The target is FMN-dependent NADPH-azoreductase from Bacillales: MTIKVKAVIGSTSSTSYNLKVVEFMRQRYADRLEIMPVFINALEPYSTDAENNPSEDVLDFKKEVADSDAVLFAVPEYNFSIPGQLKNAIDWMSRVDLVLNNKPTFIIGASMGALGSVRAQQHLREILSNPNLAPAILPQNEVYIGSVHEKLDEAGNITDEATVAFLDLVVDNFIKFYEKEKAAAAAN

The starting design is a 65-residue minibinder: MSEAIRQLLRRLLQRGDYPGVYLIIRAIRSADDDGDDDDEIREILADFGETIDDVEQRYRQYLQQ

Predicted structure:
């Protein structure tokens, strides 16, 4: 049985490098993970006025996350942080139905810059530590794909062997982490 | 630790990718229930004149640029 992973794509651009990395991972790890991209483009701005009357787009997004076994955040960096639209999606998940709470989760990110969205990912980890979110995040397996435009070919393959080998290690570690989280939940 | 992971660590060291070296060490240690990998990591680093603390310091400096 494969682990159903919903990959929240933090970029809304049609040419997203983070989406391309997720699609590479979907193909490469298909025997162990069922990775499905989830997009945030249609979500209206969060407001406390609207939290009890969300649109169908928000309800559908939250249902996709709720129905997953695990979540992957694929995170670009805009202005030293996560994109505003990703923060908006997180705000919707922090209210009413807390779909991320205790959800097994891991984080990757890619950028054209050298640091591979490291600042955005650090901010995201702090944001997700809020009790209204608090997914079970895979610790110490931090994926920063810098200069990503130089590491993808036209077929969507990651051409940097070290990047691929590190992704393989992190996915192996996530699967072990997921199984530990699943076993712990069953034992109580 | 698997031979593939040993070769990855050596490859990153050979090309001077110390941020990558630090990140892979953290990933290895996070999955090392018995602590057996630490000696192996230290041996590989020593072949390149490095310690875990050296690599961590290089990574912290890299983030500050």
């Amino acid at each position: 049985m494969t682990i159903k992973v919903k990959a929240v794509i933090g970029s809304t651009s049609s040419t997203s490098y983070n989406l391309k990395v997720v699609e590479f991972m979907r193909q490469r790890y298909a025997d162990r993970l069922e990775i499905m991209p989830v997009f945030i483009n249609a979500l209206e701005p969060y407001s406390t006025d609207a939290e009890n009357n969300p649109s169908e787009d928000v309800l559908d997004f939250k249902k996709e996350v709720a129905d997953s076994d695990a979540v992957l955040f694929a995170v670009p960096e805009y202005n030293f942080s996560i994109p505003g639209q990703l923060k908006n999606a997180i705000d919707w998940m922090s209210r009413v139905d807390l779909v991320l709470n205790n959800k097994p989760t891991f984080i990757i990110g890619a950028s054209m810059g050298a640091l591979g969205s490291v600042r955005a990912q650090q901010h995201l980890r702090e944001i997700l530590s809020n009790p209204n979110l608090a997914p079970a995040i895979l610790p110490q397996n931090e994926v920063y794909i810098g200069s990503v435009h130089e590491k993808l070919d036209e077929a969507g393959n990651i051409t940097d062997e070290a990047t691929v080998a590190f992704l393989d290690l992190v996915v192996d570690n996530f699967i072990k982490f997921y199984e530990k989280e699943k076993a712990a939940a069953a034992a109580n | 630790m698997s031979e593939a992971i040993r070769q990855l660590l050596r490859r990153l060291l050979q090309r001077g990718d110390y941020p990558g070296v630090y990140l892979i060490i953290r990933a290895i240690r996070s999955a090392d229930d018995d602590g057996d990998d630490d000696d192996e990591i230290r041996e590989i680093l020593a072949d390149f004149g490095e310690t875990i603390d050296d690599v961590e310091q290089r990574y912290r400096q890299y983030l500050q640029q």

Every structure and outcome here is a computed prediction, with no experimental measurement behind it.

Would p.Asp17Asn in the binder be considered an affinity-maturing change? No, predicted affinity falls relative to the reference, the best design so far, which remains the starting sequence. Neither side chain at this loop position keeps hold of the target. The substitution removes a negative charge, but the contacts do not explain the decline.

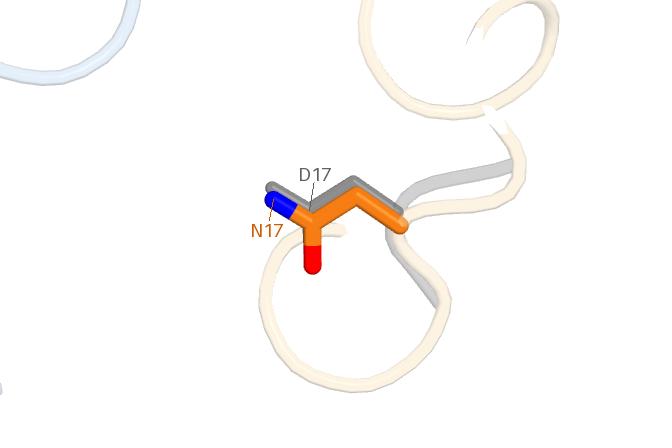
The site of p.Asp17Asn, with the old side chain gray and the new one orange; target residues, blue in close-ups, are too distant to appear. In every panel, a dashed line is a polar contact in that particular model; only those that persist from model to model count as bonds in the text.

Should p.Leu12Ile go into the affinity-maturation round? It is optional; modelled binding seems unaffected, and the reference stands. In helix 1, isoleucine rests against target Ala162, which leucine only grazes, while binder Ile24 loses touch with target Leu169. These small hydrophobic changes may offset each other.

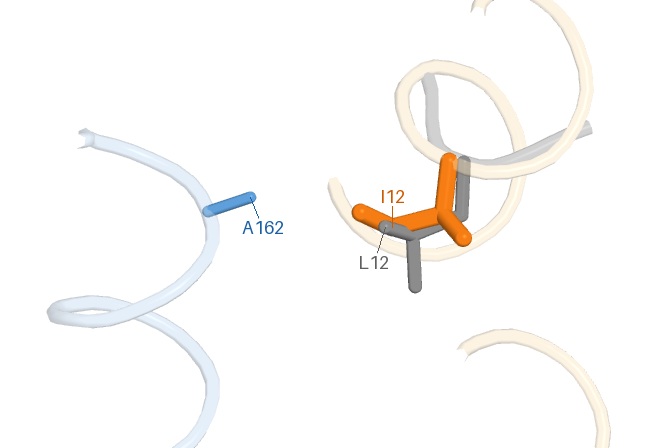
The substitution p.Leu12Ile beside target Ala162.

Do p.Arg11Lys and p.Leu23Phe make the binder–target association less stable? Yes, it is predicted to become far less stable, and both are dropped. In the reference, binder Arg11 brushes target Glu161, and Leu23 in helix 2 lies against target Tyr144. The variant cannot be reliably placed on the target. A rigid phenyl ring may crowd position 23, though this trial does not separate the substitutions.

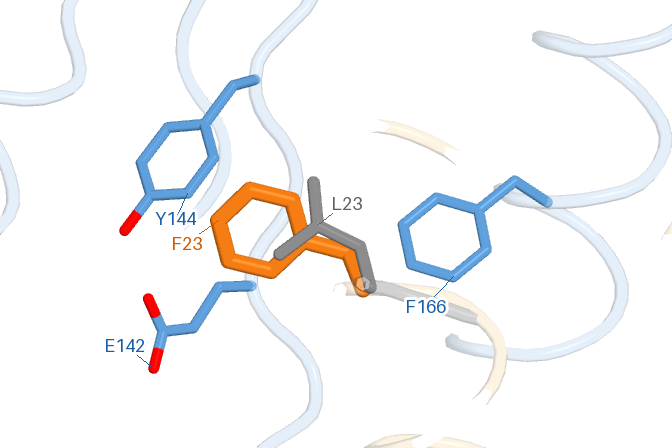
The substitution p.Leu23Phe near target Glu142, Tyr144 and Phe166.

Would p.Ala4Leu, p.Arg26Asn and p.Ser30Trp count as affinity-maturing? Yes, predicted affinity improves, and this design becomes the reference. In helix 2, Ser30 touches target Gln140 and hydrogen-bonds to Asn141; tryptophan instead spreads across the target's Leu138, Pro139 and Gln140 loop and its helical Asn173, Lys176 and Phe177. Binder position 26 trades a salt bridge with target Glu142 for a backbone hydrogen bond with Gln140, while position 4 makes no lasting contact either way. Burial of the broad indole ring plausibly helps, but the gain belongs to the set.

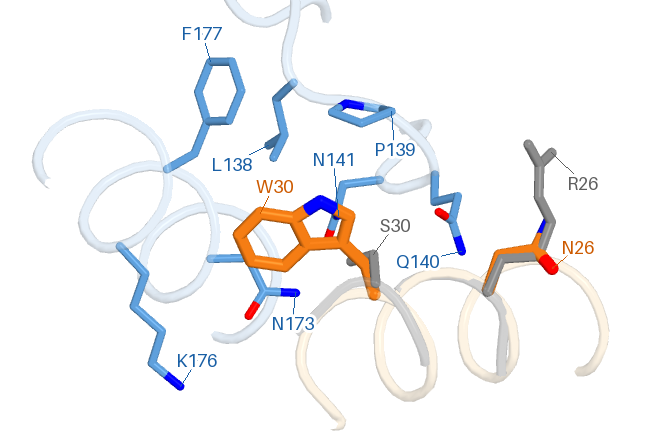
The substitutions p.Ser30Trp and p.Arg26Asn with target Leu138 through Asn141, Asn173, Lys176 and Phe177.

Should p.Trp30Phe go into the maturation round? No; it seems to undermine binding in the prediction, so tryptophan stays. Phenylalanine covers much of the same patch but no longer reaches target Lys176, suggesting that ring size matters as well as aromatic character.

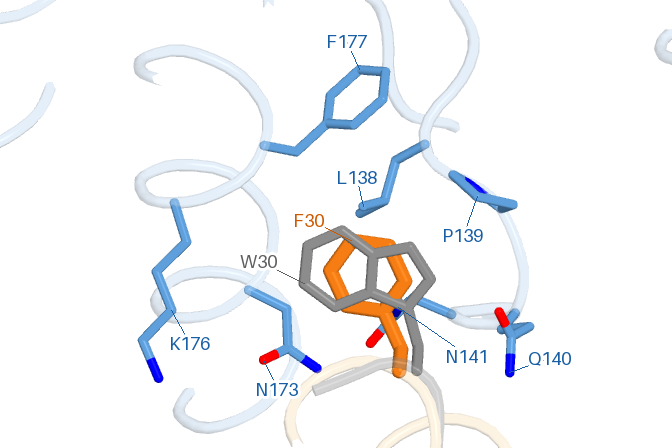
The substitution p.Trp30Phe among target Leu138, Pro139, Lys176 and Phe177.

Do p.Ala27Ile and p.Tyr62Glu destabilize the association? Yes, computed stability drops sharply, and neither is kept. Binder Ala27 nestles against target Phe166 and Leu169, with backbone hydrogen bonds to Gln140 and Asn173. Binder Tyr62, in helix 4, touches target Leu115 and hydrogen-bonds to the Ala114 backbone. The variant yields no trustworthy bound structure; crowding at position 27 or a charge beside the target's leucine could be responsible.

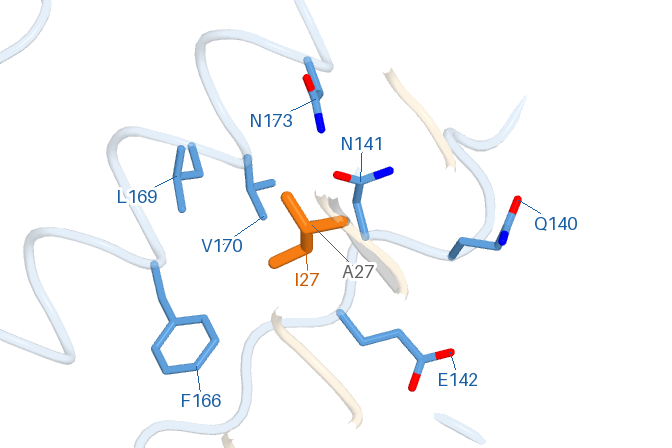
The substitution p.Ala27Ile amid target Gln140, Phe166, Leu169 and Asn173.

Would p.Ala31Gln, p.Tyr59Leu and p.Gln65Glu mature affinity? No, they greatly erode predicted affinity and are discarded. Binder Gln31 turns a faint contact with target Asn173 into a hydrogen bond. However, position 59 loses its light touch on target Val118 and Tyr144, and position 65 lets go of target Leu115 and Arg119. Binder Tyr62 also loses its bond to target Ala114, and binder Leu63 leaves target Val118. Loosening around helix 4 seems to outweigh the new bond.

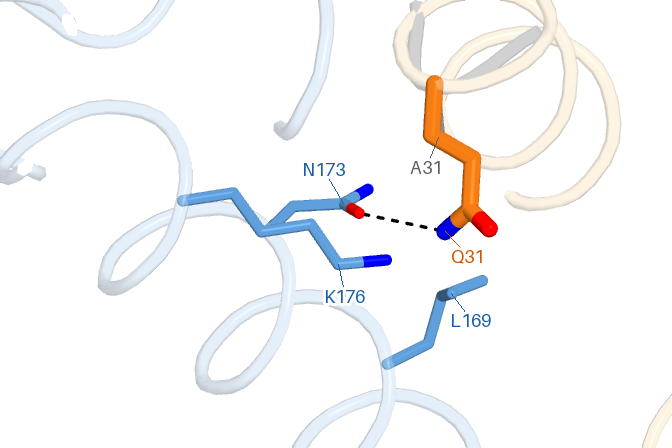
The substitution p.Ala31Gln near target Leu169, Asn173 and Lys176.

Should p.Asn26His and p.Tyr62Met join the maturation round? No; modelled binding weakens, and the reference holds. Binder His26 only skims target Gln140, without asparagine's backbone hydrogen bond. Binder Met62 still meets target Leu115 but lacks tyrosine's hydroxyl for bonding to target Ala114. Either substitution could account for the decline.

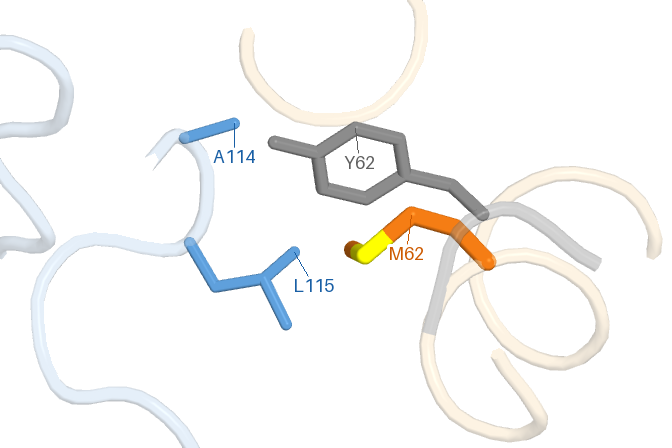
The substitution p.Tyr62Met beside target Ala114 and Leu115.

Do p.Leu8Ile and p.Gln65Tyr make the association less stable? No, predicted stability is about the same, so the reference is unchanged. Binder Ile8 retains target Ala162 and Ala165 but loses Phe166. Binder Tyr65 gives up target Leu115 and lies along Arg119, still hydrogen-bonding to it. These exchanges appear minor or mutually compensating.

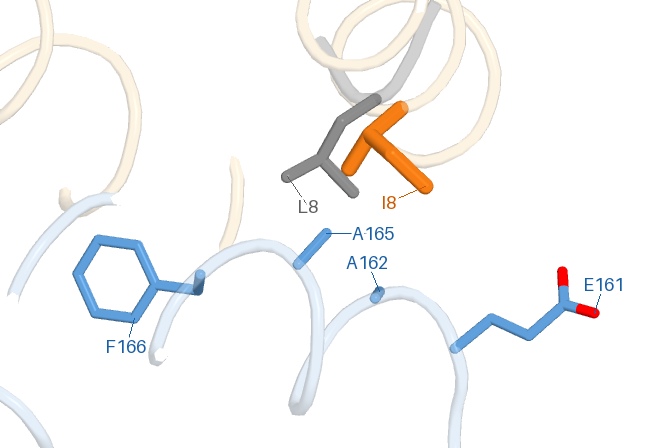
The substitution p.Leu8Ile facing target Glu161, Ala162, Ala165 and Phe166.

Would p.Ile24Val be considered affinity-maturing? Yes, computed affinity rises, and the variant becomes the reference. This helix 2 residue sheds a methyl group, keeping its contact with target Phe166 but releasing Leu169. A lost contact does not itself explain a gain; perhaps the smaller side chain lets the helix settle with less strain.

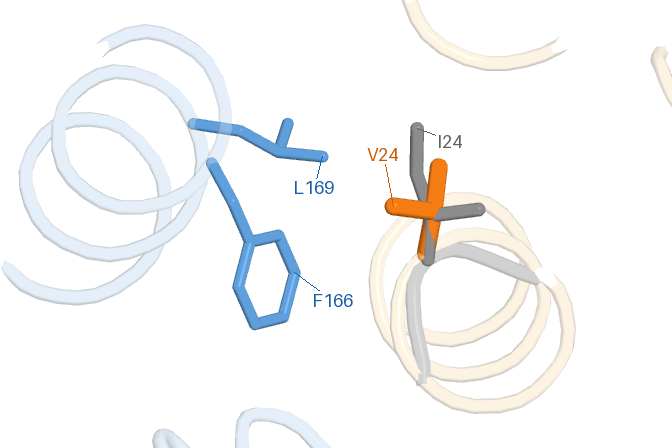
The substitution p.Ile24Val beside target Phe166 and Leu169.

Should p.Trp30Asp and p.Tyr62Val enter the maturation round? No; they are expected to undermine binding severely and are left out. No dependable complex emerges. Aspartate puts a short, charged group where the indole spans target Leu138, Pro139 and Phe177, and valine cannot reproduce tyrosine's bond to target Ala114. Burying a carboxylate against nonpolar groups is a plausible cost, though not isolated here.

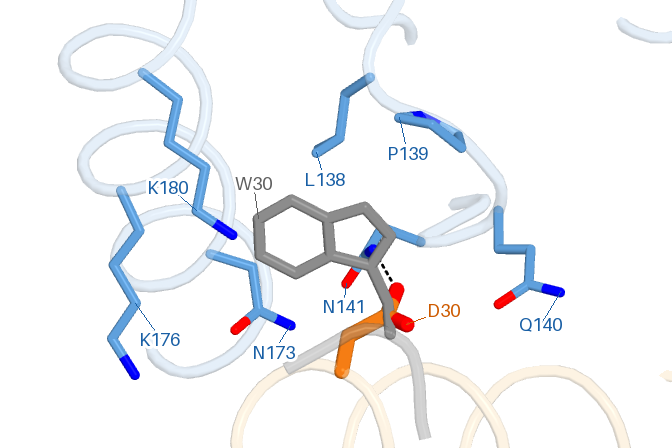
The substitution p.Trp30Asp near target Leu138, Pro139, Lys176 and Lys180.

Do p.Ala27Met and p.Leu63Val destabilize the complex? Yes, modelled association becomes much less stable, and both are rejected. Binder Val63 preserves the contact with target Val118. Binder Met27 keeps target Phe166 and Leu169 and adds Asn141, but positions 26 and 27 lose their backbone bonds to target Gln140. Binder Leu12 also replaces Leu8 against target Phe166. The longer methionine may wedge helix 2 away from the target loop.

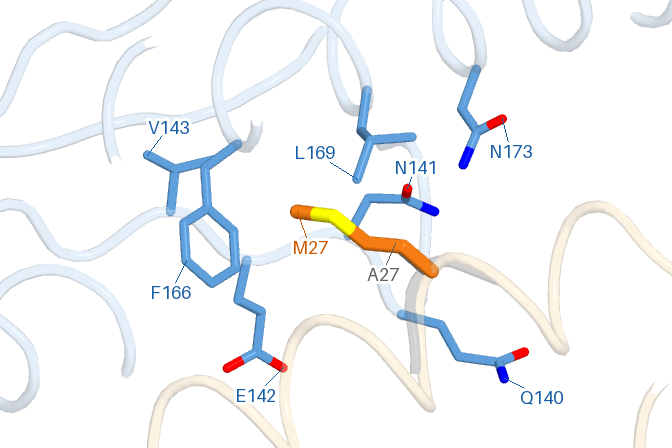
The substitution p.Ala27Met amid target Gln140, Asn141, Phe166 and Leu169.

Would p.Arg15Val and p.Leu63Ala count as affinity-maturing? No, predicted affinity falls steeply, and the reference stays. Binder position 15 loses its salt bridge to target Asp160, position 63 no longer reaches target Val118, and binder Asn26 loses its backbone bond to target Gln140. Lost charge pairing and lost hydrophobic cover may both contribute.

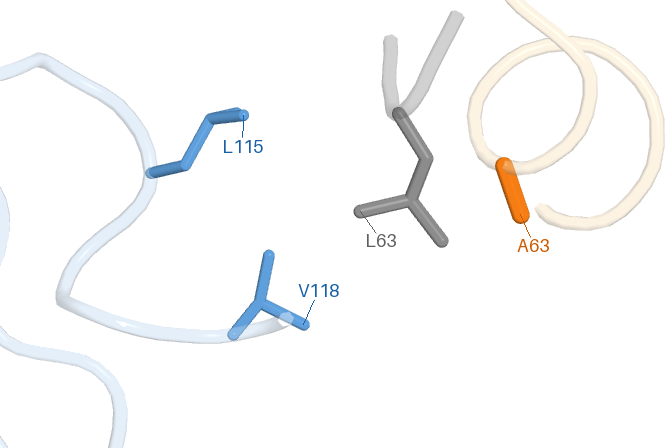
The substitution p.Leu63Ala near target Leu115 and Val118.

Should p.Leu23Ala and p.Tyr62Val go into the maturation round? Yes; they seem to boost modelled binding, giving a new reference. Binder Ala23 keeps target Tyr144 and exchanges Phe166 for Glu142. Binder Val62 keeps target Leu115, trading the Ala114 bond for a backbone hydrogen bond with Arg119. In binder helix 1, Leu4 and Ile5 take over target Ala165 from Leu8, while Arg11 and Arg15 lose salt bridges to target Glu161 and Asp160, respectively. Smaller side chains may let the binder reseat. Valine's presence here also points to p.Trp30Asp as the likelier problem in its earlier pairing.

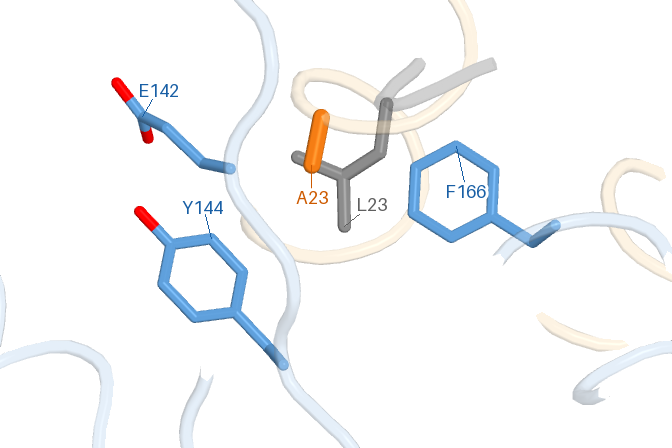
The substitution p.Leu23Ala facing target Glu142, Tyr144 and Phe166.

Do p.Ile5Leu and p.Arg6Lys make the association less stable? No, computed stability is about the same, and neither is carried forward. Both preserve side-chain character in helix 1: position 5 still meets target Ala165 and Phe166, and position 6 remains unengaged. A new contact between binder Leu4 and target Ala162 brings no evident benefit.

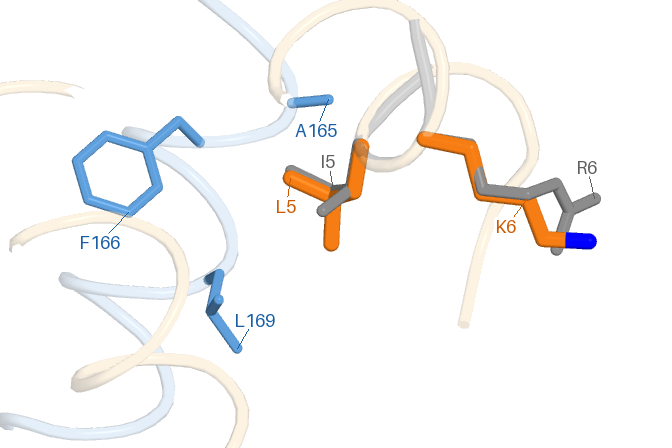
The substitutions p.Ile5Leu and p.Arg6Lys with target Ala165, Phe166 and Leu169.

Would p.Asp36Arg mature affinity? No, predicted affinity stays flat, and the reference is retained. Neither residue in this binder loop engages the target consistently, which probably explains why reversing the charge is tolerated.

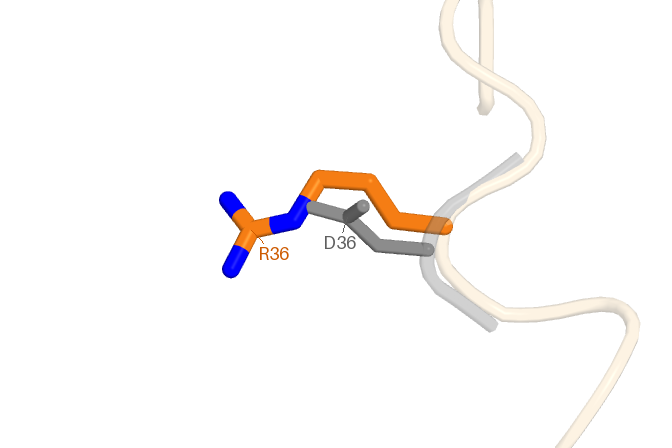
The site of p.Asp36Arg, with no target residue near enough to show.

Should p.Arg11Lys, p.Trp30Leu and p.Gln65Trp join the maturation round? No; expected binding is far weaker, so all are dropped. Binder Lys11 preserves the salt bridge that Arg11 now makes with target Asp160, although binder Arg15 approaches the similarly charged target Lys151. Position 65 remains marginal. Binder Leu30 merely grazes the target's Pro139 to Asn141 loop, and binder Ala27 loses its backbone bond to target Gln140. Losing the indole's broad coverage is the likeliest cause, consistent with the other tryptophan replacements.

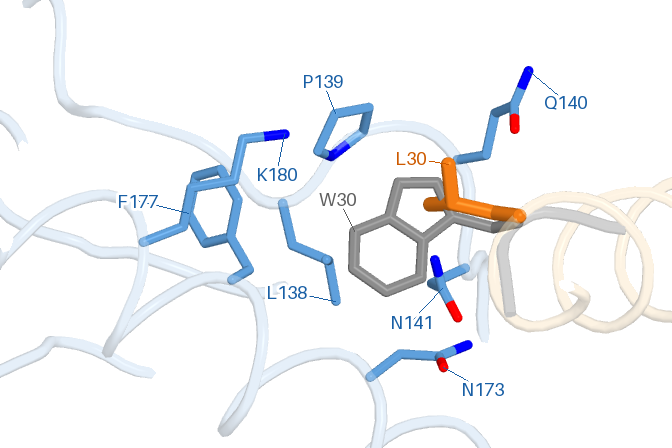
The substitution p.Trp30Leu near target Leu138 through Asn141, Asn173 and Phe177.

Do p.Pro19Ile, p.Ala23Gly and p.Val62Gln destabilize the association? Yes, it is predicted to become far less stable, and none is kept. Binder Pro19, in helix 2, touches target Leu115, Val118 and Tyr144; isoleucine retains only Tyr144. Binder Gly23 loses target Glu142 and Tyr144, while the polar Gln62 scarcely reaches target Leu115 and loses the Arg119 bond. Thinner nonpolar packing probably hurts, and glycine may also weaken the helix.

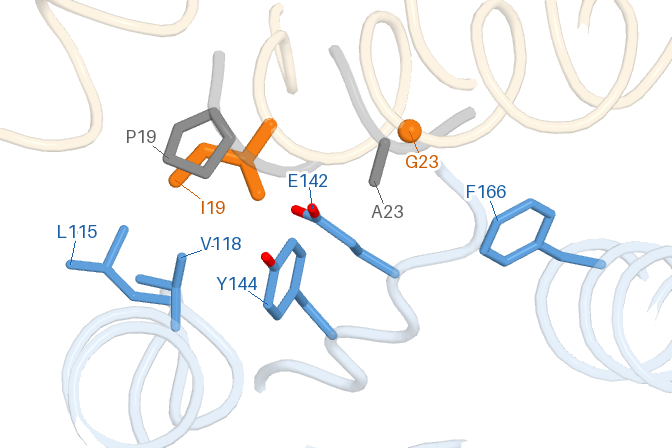
The substitutions p.Pro19Ile and p.Ala23Gly with target Leu115, Val118, Glu142, Tyr144 and Phe166.

The best design overall, predicted to be far better than the start, carries p.Ala4Leu, p.Leu23Ala, p.Ile24Val, p.Arg26Asn, p.Ser30Trp and p.Tyr62Val: MSELIRQLLRRLLQRGDYPGVYAVINAIRWADDDGDDDDEIREILADFGETIDDVEQRYRQVLQQ

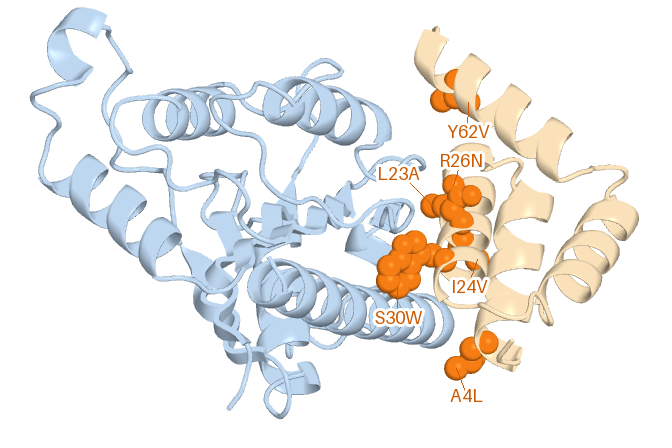
The final complex, with the target pale blue, the binder pale orange and side chains that differ from the start as orange spheres.

The predictions favor a binder whose helix 2 combines a large ring with compact neighbors. Binder Trp30 bridges the target's Leu138 to Gln140 loop and its Asn173 to Phe177 helical stretch. Binder Ala23, Val24 and Ala27 fit against the target's Tyr144, Phe166 and Leu169 surface, apparently leaving room for backbone bonding to Gln140. On the flanks, the favored side chains are mostly nonpolar: binder Pro19, Val62 and Leu63 cover target Leu115 and Val118, while binder Leu4, Ile5 and Leu8 line the target helix around Ala165, near a salt bridge to target Asp160. The predictions disfavor shrinking Trp30 or changing binder Asp17 to asparagine. On the less certain evidence of combined substitutions, they also disfavor bulk at positions 23 and 27, glycine at 23, glutamate or glutamine at 62, and shortening Leu63.